User: Which surface of the target, an F5/8 type C domain-containing protein from Salmonidae, does this nanobody cover?
Target: MFLLLSRCAWLSKFQDNSQWIQIDLQDVGVVSGILTQGRCDADEWLTKYSVQYRTDQNLNWIYYKDQTGNNRVFYGNSDRSSSVQNLLRPPIVARYVRLLPLGWHTRIALRMELLMCMSKCT
Starting nanobody: QVQLQESGGGLVQAGGSLRLSCVASGRTISDAVMVWFRQAPGKERKFVAAILGRRRWYAESVKGRFTISRDNAKNTVHLQMNSLKPEDTAVYYCHSFDEYESEDYWGKGTQVTVSS

The two are predicted to dock like this:
Amino acid sequence: MFLLLSRCAWLSKFQDNSQWIQIDLQDVGVVSGILTQGRCDADEWLTKYSVQYRTDQNLNWIYYKDQTGNNRVFYGNSDRSSSVQNLLRPPIVARYVRLLPLGWHTRIALRMELLMCMSKCT
Amino acid sequence: QVQLQESGGGLVQAGGSLRLSCVASGRTISDAVMVWFRQAPGKERKFVAAILGRRRWYAESVKGRFTISRDNAKNTVHLQMNSLKPEDTAVYYCHSFDEYESEDYWGKGTQVTVSS
């Protein structure tokens, strides 16, 4: 599990647009959303990100697109503690989901969870 | 390029059945993720069912009534819809994403109308 070691956030090594955080769901599933929080012990958080996904580590990443065909920009946190939910509409089928930071306050830092389409798949 | 074409929609009475087909051209779908979505008028597209290899996923609203399947010889994905209800009325879309080309594709949709 990818957020547990830090207890208060995953932290990037550098603060630039080449960073990423990846979750391996262990098996392919239907992902309906993303939930993020900032760093619990510092005023550091991710404010904007894009999303890549794939079903297999040997295959190429697919960007989540907006209605114009461009990479969708998701707006994240504005404080360290509040949860921000971004729904994937439509949902995706994936095992690996990657967040690509596009903006941050002070440092790229987040806690994240994926919402699985188990009981409220729309 | 890659094209997806749905067929098999129509008008059916509640309790009836329909079988939708999605024929793919321009790529082999045997190892691809194939998904059915549906969209009722004025609403967002909703997930219905997906297939990857031998794995299948269904929305709770259709579980037990709909079955997704794939015919690799015909490069076709099917959606068998049984015990149809008026709330199943929608345009049904076939969707595939291609992890080799980093692209995704949508069909044009097929209308399903369930009357009571």

Reply: It covers target strand residues V30, Y53, R54, T55 and V93, plus loops bearing D27, V28, L59 to I62 and R89 to P91. Both chains are numbered sequentially, without an antibody scheme. Every structure and outcome here is computed, and none is measured.

User: Could F97Y with E99D strengthen binding?

Reply: No, predicted binding falls sharply. In the binder's CDR3, F97 rests against target Y53, I62 and V93, while E99 touches R54, T55, L59 and I62 and hydrogen-bonds with T55 and N60. The mutant has no reliable pose. Shorter aspartate may fall short of T55, or the added hydroxyl may fit poorly.

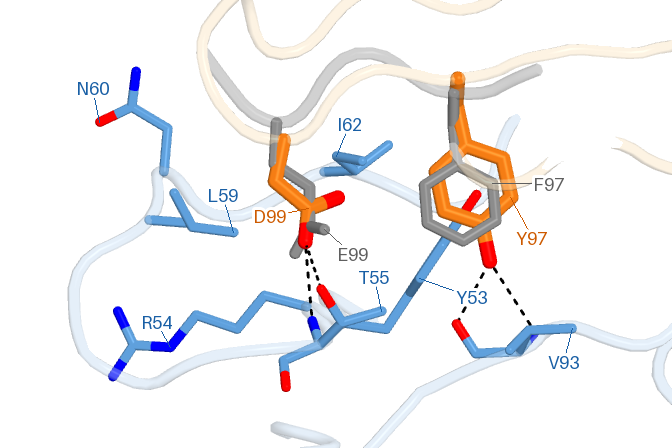
F97Y and E99D near target Y53, T55, N60 and I62, with old side chains gray, new ones orange and target residues blue. Here and below, any dashes link polar atoms that lie close in one sampled model; a bond that most other predictions lack is treated as absent in the text.

User: Is Y100R harmful or helpful?

Reply: Roughly neutral, by prediction. This CDR3 residue loses its contact with target L59 but still hydrogen-bonds to N60 through its backbone, which needs no particular side chain. The starting design remains the baseline.

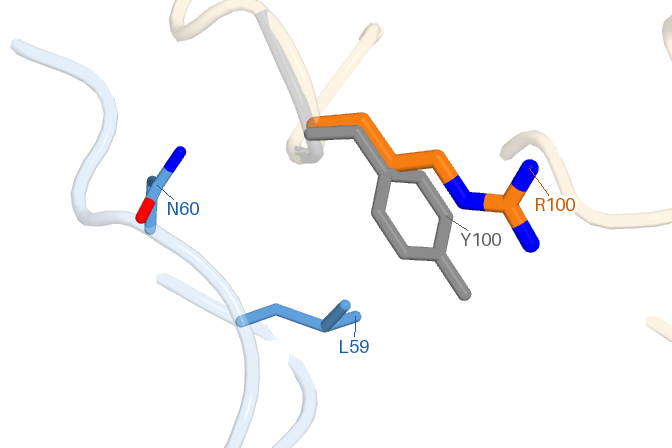
Y100R beside target L59 and N60.

User: How would you rate W57N for affinity?

Reply: Strongly negative, most likely. W57 in CDR2 covers target V28, V30 and V93, and with asparagine no dependable pose emerges. A small polar amide is probably a poor cover for these valines.

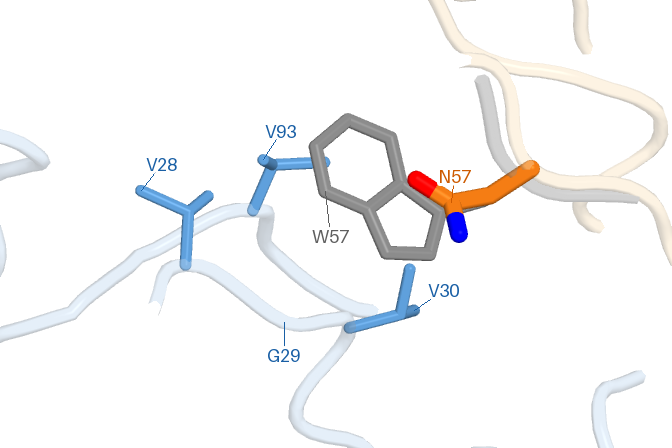
W57N, laid onto the earlier design's pose, near target V28, V30 and V93.

User: True or false: R55K with F97V favors binding.

Reply: True, with a large predicted gain, making this the baseline. Lysine in CDR2 keeps arginine's salt bridge to target D27. Valine retains only I62 of phenylalanine's partners, and binder F37 loses target P91. These thinner contacts do not explain the gain.

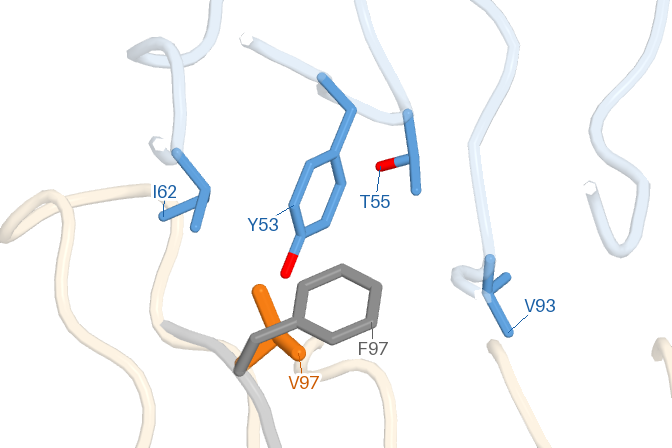
F97V near target Y53, T55, I62 and V93.

User: Could V33E with L52T improve affinity?

Reply: No, it likely drops steeply, and the pose becomes uncertain. V33 in CDR1 meets target V93, and L52 in CDR2 meets V28 and T55. Putting a charge against valine or shortening the leucine could each spoil a nonpolar fit.

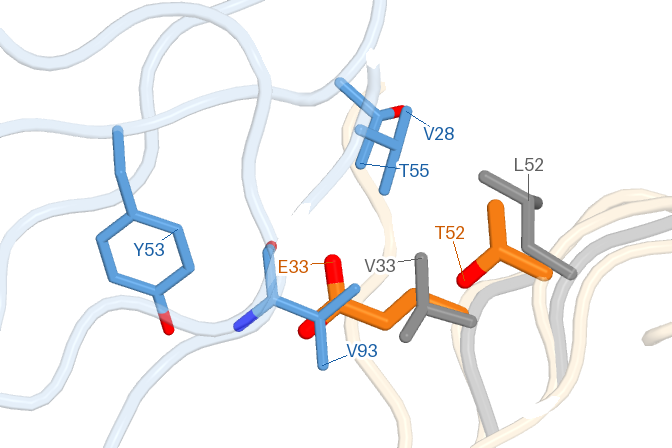
V33E and L52T near target V28, T55 and V93.

User: Does A50S help or harm the complex?

Reply: It is predicted to do great harm, leaving no trustworthy pose. A50 in CDR2 only grazes target V93. A hydroxyl may lack a partner there, though so light a contact hardly explains the size of the loss.

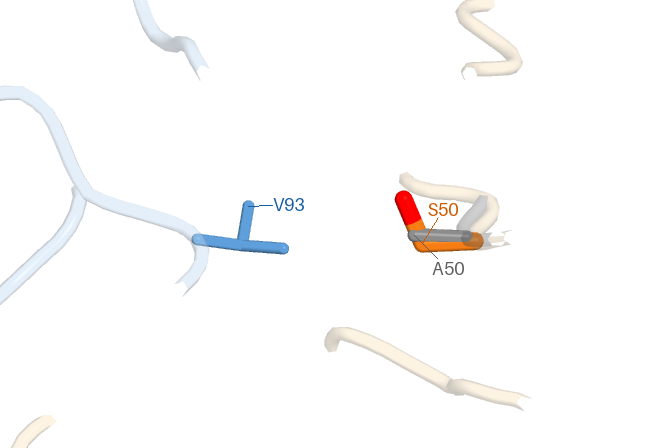
A50S, laid onto the earlier design's pose, beside target V93.

User: Is E103D positive, negative or null for affinity?

Reply: Very negative, most likely. E103 in CDR3 just brushes target I62, and aspartate keeps its charge, yet the mutant finds no convincing pose. The contacts offer no clear reason.

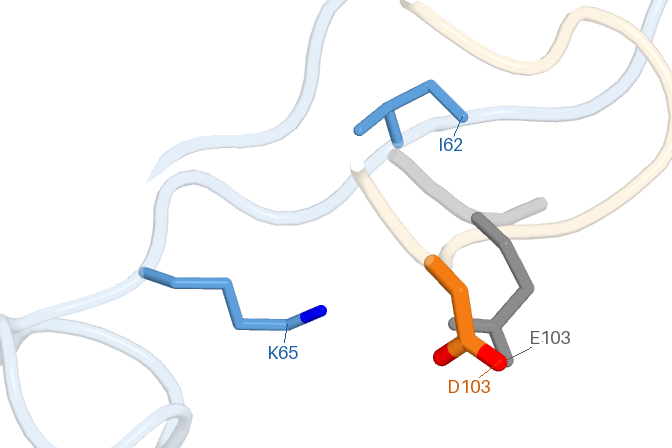
E103D, laid onto the earlier design's pose, near target I62 and K65.

User: True or false: V33L with S102L favors binding.

Reply: False; predicted binding is far weaker, with no settled pose. V33 sits against target V93, and S102 in CDR3 hydrogen-bonds to the backbone of target W61. Either larger leucine might crowd its site.

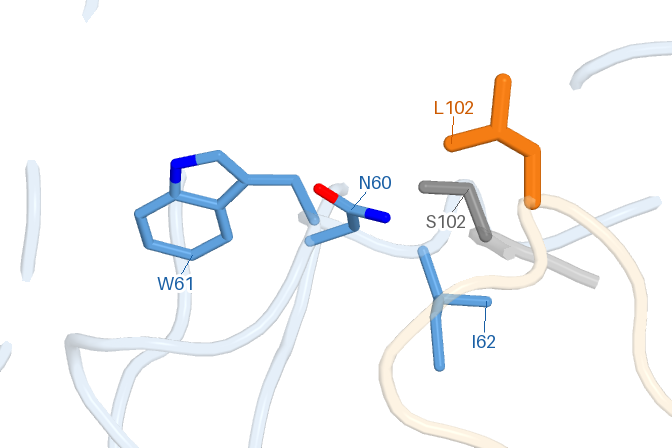
S102L near target N60, W61 and I62.

User: Could Y100N with S102H boost binding?

Reply: No, it likely weakens it greatly. The baseline uses these residues to reach target L59, N60 and W61, while the mutant cannot be placed reliably. Histidine may be too bulky, or asparagine may cover L59 poorly.

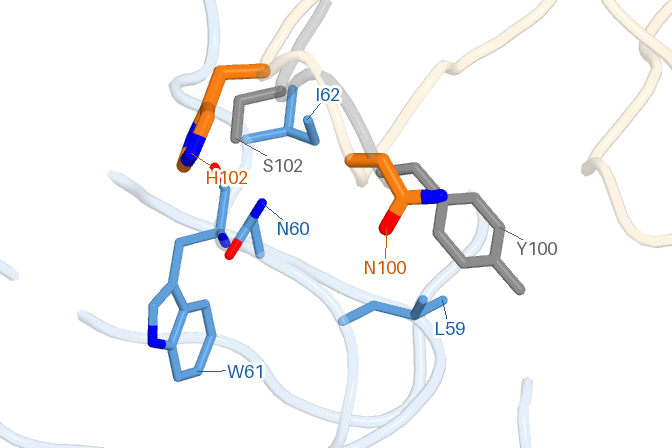
Y100N and S102H near target L59, N60, W61 and I62.

User: Is A50Y with E101Q helpful or harmful?

Reply: Very harmful in the prediction, which gives no firm pose. A50 lies at the edge of target V93, and E101 in CDR3 skims N60. Position 50 may tolerate nothing larger than alanine, but the lost charge at 101 could also contribute.

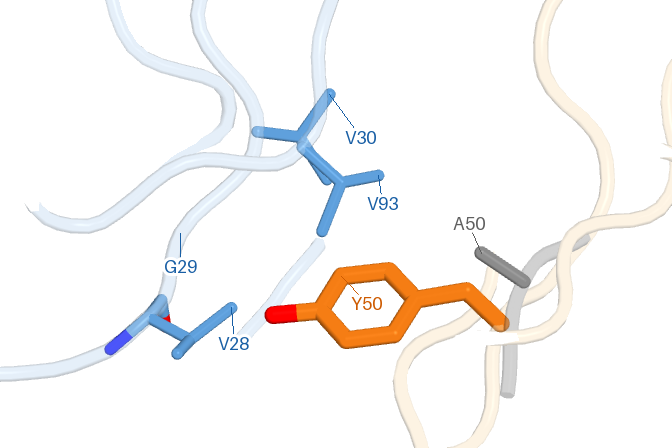
A50Y near target V28, G29, V30 and V93.

User: What is your rating of V35D?

Reply: Null, most likely, so the baseline stands. Both side chains at this CDR1 position make only glancing contact with target V93, perhaps why a charge is tolerated. Binder W57 gains contact with target G29, to no evident benefit.

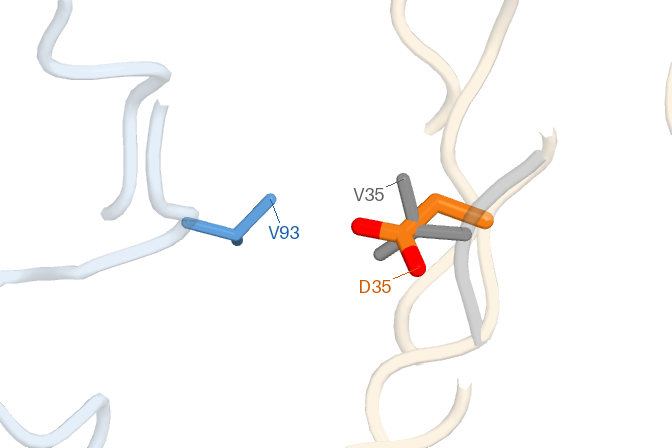
V35D beside target V93.

User: True or false: K55R improves on the baseline.

Reply: False; it is predicted to bind far worse and has no reliable pose. Lysine therefore matters when V97 is present, and F97V alone does not account for the earlier gain. Charge cannot explain this, since arginine also pairs with target D27 in the starting design.

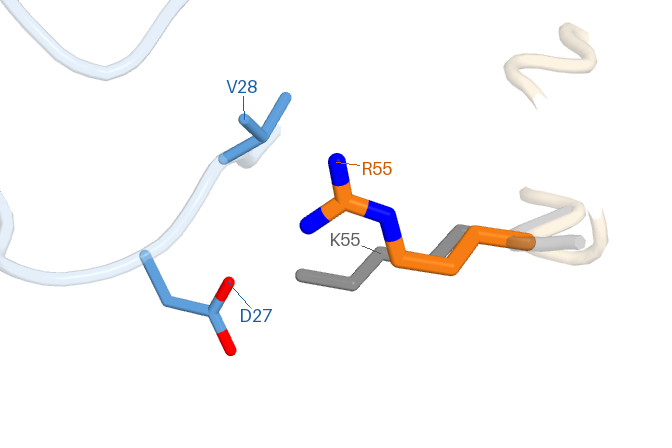
K55R, laid onto the earlier design's pose, near target D27 and V28.

User: Could S102A raise affinity?

Reply: Yes, it likely does, and it joins the baseline. Alanine gives up the hydrogen bond to the backbone of target W61 and nestles against N60. Given the leucine and histidine mutants, small size may matter more here than hydrogen bonding.

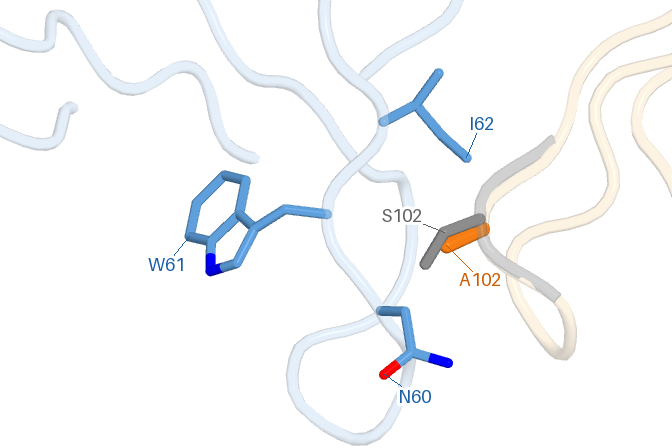
S102A near target N60, W61 and I62.

User: Does D98E with Y100S harm or help?

Reply: It is expected to harm binding badly, and no pose is dependable. D98 in CDR3 grazes target I62, while Y100 leans on L59. Serine may be too short to cover that leucine, or the longer glutamate may disturb the loop.

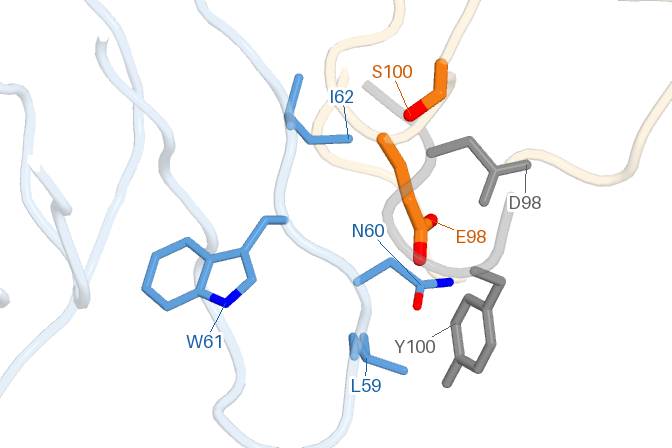
D98E and Y100S, laid onto the earlier design's pose, near target L59, N60, W61 and I62.

User: How does Y100R rate on the present baseline?

Reply: Positive, most likely, and it is carried forward. Arginine now keeps both the backbone hydrogen bond to target N60 and the contact with L59. The intervening mutations may position its long side chain better, though the contacts do not show why it beats tyrosine.

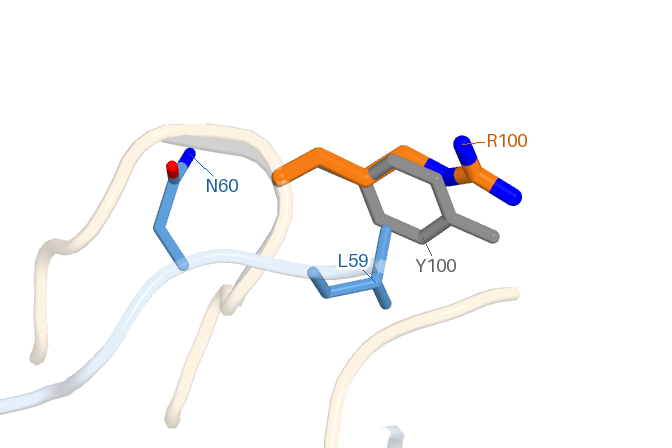
Y100R beside target L59 and N60.

User: True or false: G53R with W57L favors binding.

Reply: True, as predicted, and both enter the baseline. Position 53 in CDR2 has no lasting target contact before or after, and L57 only brushes target V28, V30 and V93. Binder V35 gains V93, F37 regains P91, and F47 trades P91 for V93. Leucine, nonpolar unlike asparagine, may let its neighbors settle closer, but neither mutation can be credited alone.

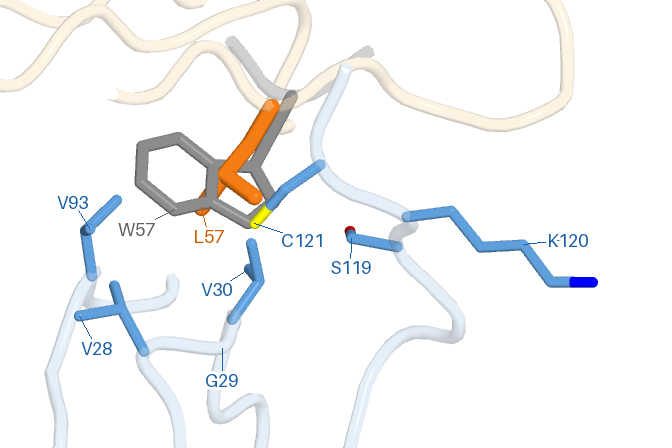
W57L near target V28, G29, V30 and V93.

User: Could R56L tighten binding?

Reply: No, binding likely stays level, and the baseline is unchanged. Neither side chain at this CDR2 position engages the target consistently, so losing the charge seems to matter little.

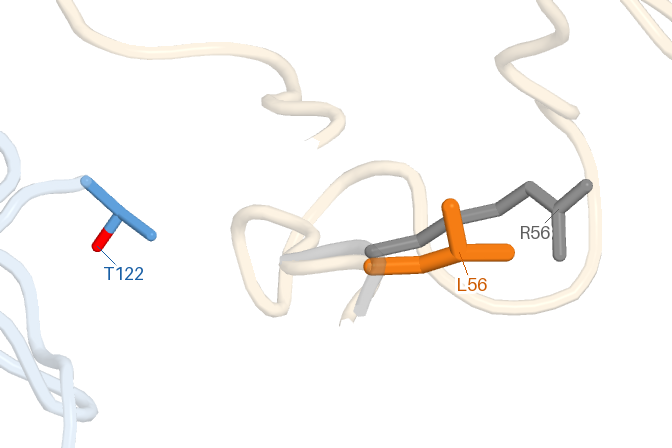
R56L with target T122.

User: Is V97A harmful or helpful?

Reply: Neither, by prediction, so valine stays. Alanine loosens the contact with target I62, and binder A102 loses N60. Bulk at 97 appears dispensable in this setting.

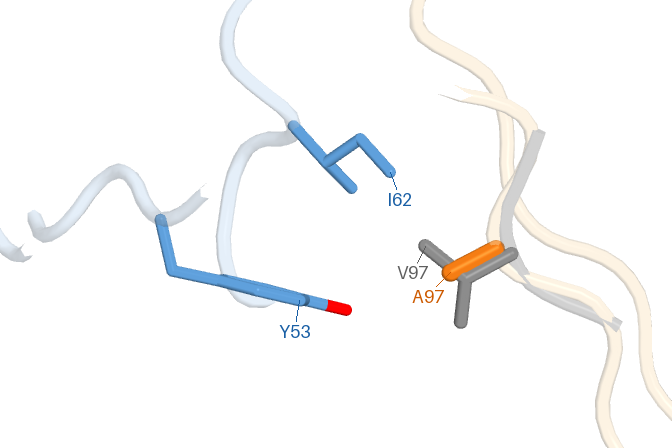
V97A near target Y53 and I62.

User: How would you rate E101M?

Reply: Null, most likely, and it is not kept. Methionine skims target N60 as glutamate does, suggesting this charge is unnecessary. Binder K55 gains target V28 and L57 gains G29, without apparent advantage.

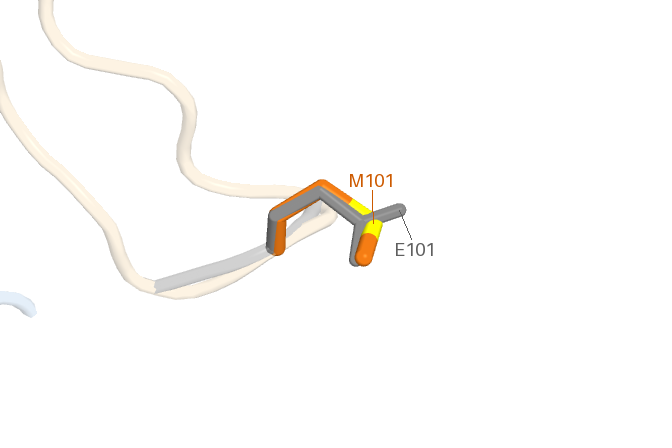
E101M, with no target residue close enough to draw.

User: Which design is best overall?

Reply: The one carrying G53R, R55K, W57L, F97V, Y100R and S102A. It is predicted to bind far better than the starting nanobody, with a confidently modelled interface.
Final nanobody: QVQLQESGGGLVQAGGSLRLSCVASGRTISDAVMVWFRQAPGKERKFVAAILRRKRLYAESVKGRFTISRDNAKNTVHLQMNSLKPEDTAVYYCHSVDEREAEDYWGKGTQVTVSS

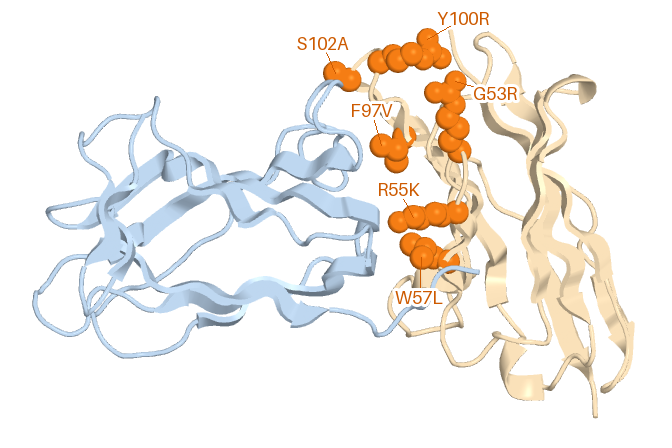
The final complex, with the target pale blue, the binder pale orange and side chains that differ from the start as orange spheres.

User: What does this target want from a binder?

Reply: The predictions favor nonpolar cover for target V28, V30, P90, P91 and V93, supplied by binder V33, V35, F37, F47, L52 and W106. Binder E99 anchors CDR3 through hydrogen bonds to target T55, D56 and N60. Salt bridges join binder K55, E44 and D104 to target D27, R89 and K65, respectively.

On the binder, they favor lysine at 55, a nonpolar residue at 57, a small aliphatic one at 97, arginine at 100 and alanine at 102. Positions 35, 56 and 101 each tolerate the single mutation tried. They disfavor A50S, W57N, E103D and arginine at 55 alongside V97. Changing 33, 52, 98 or 99, shortening 100 or enlarging 102 also looks risky, although that evidence comes only from paired mutations.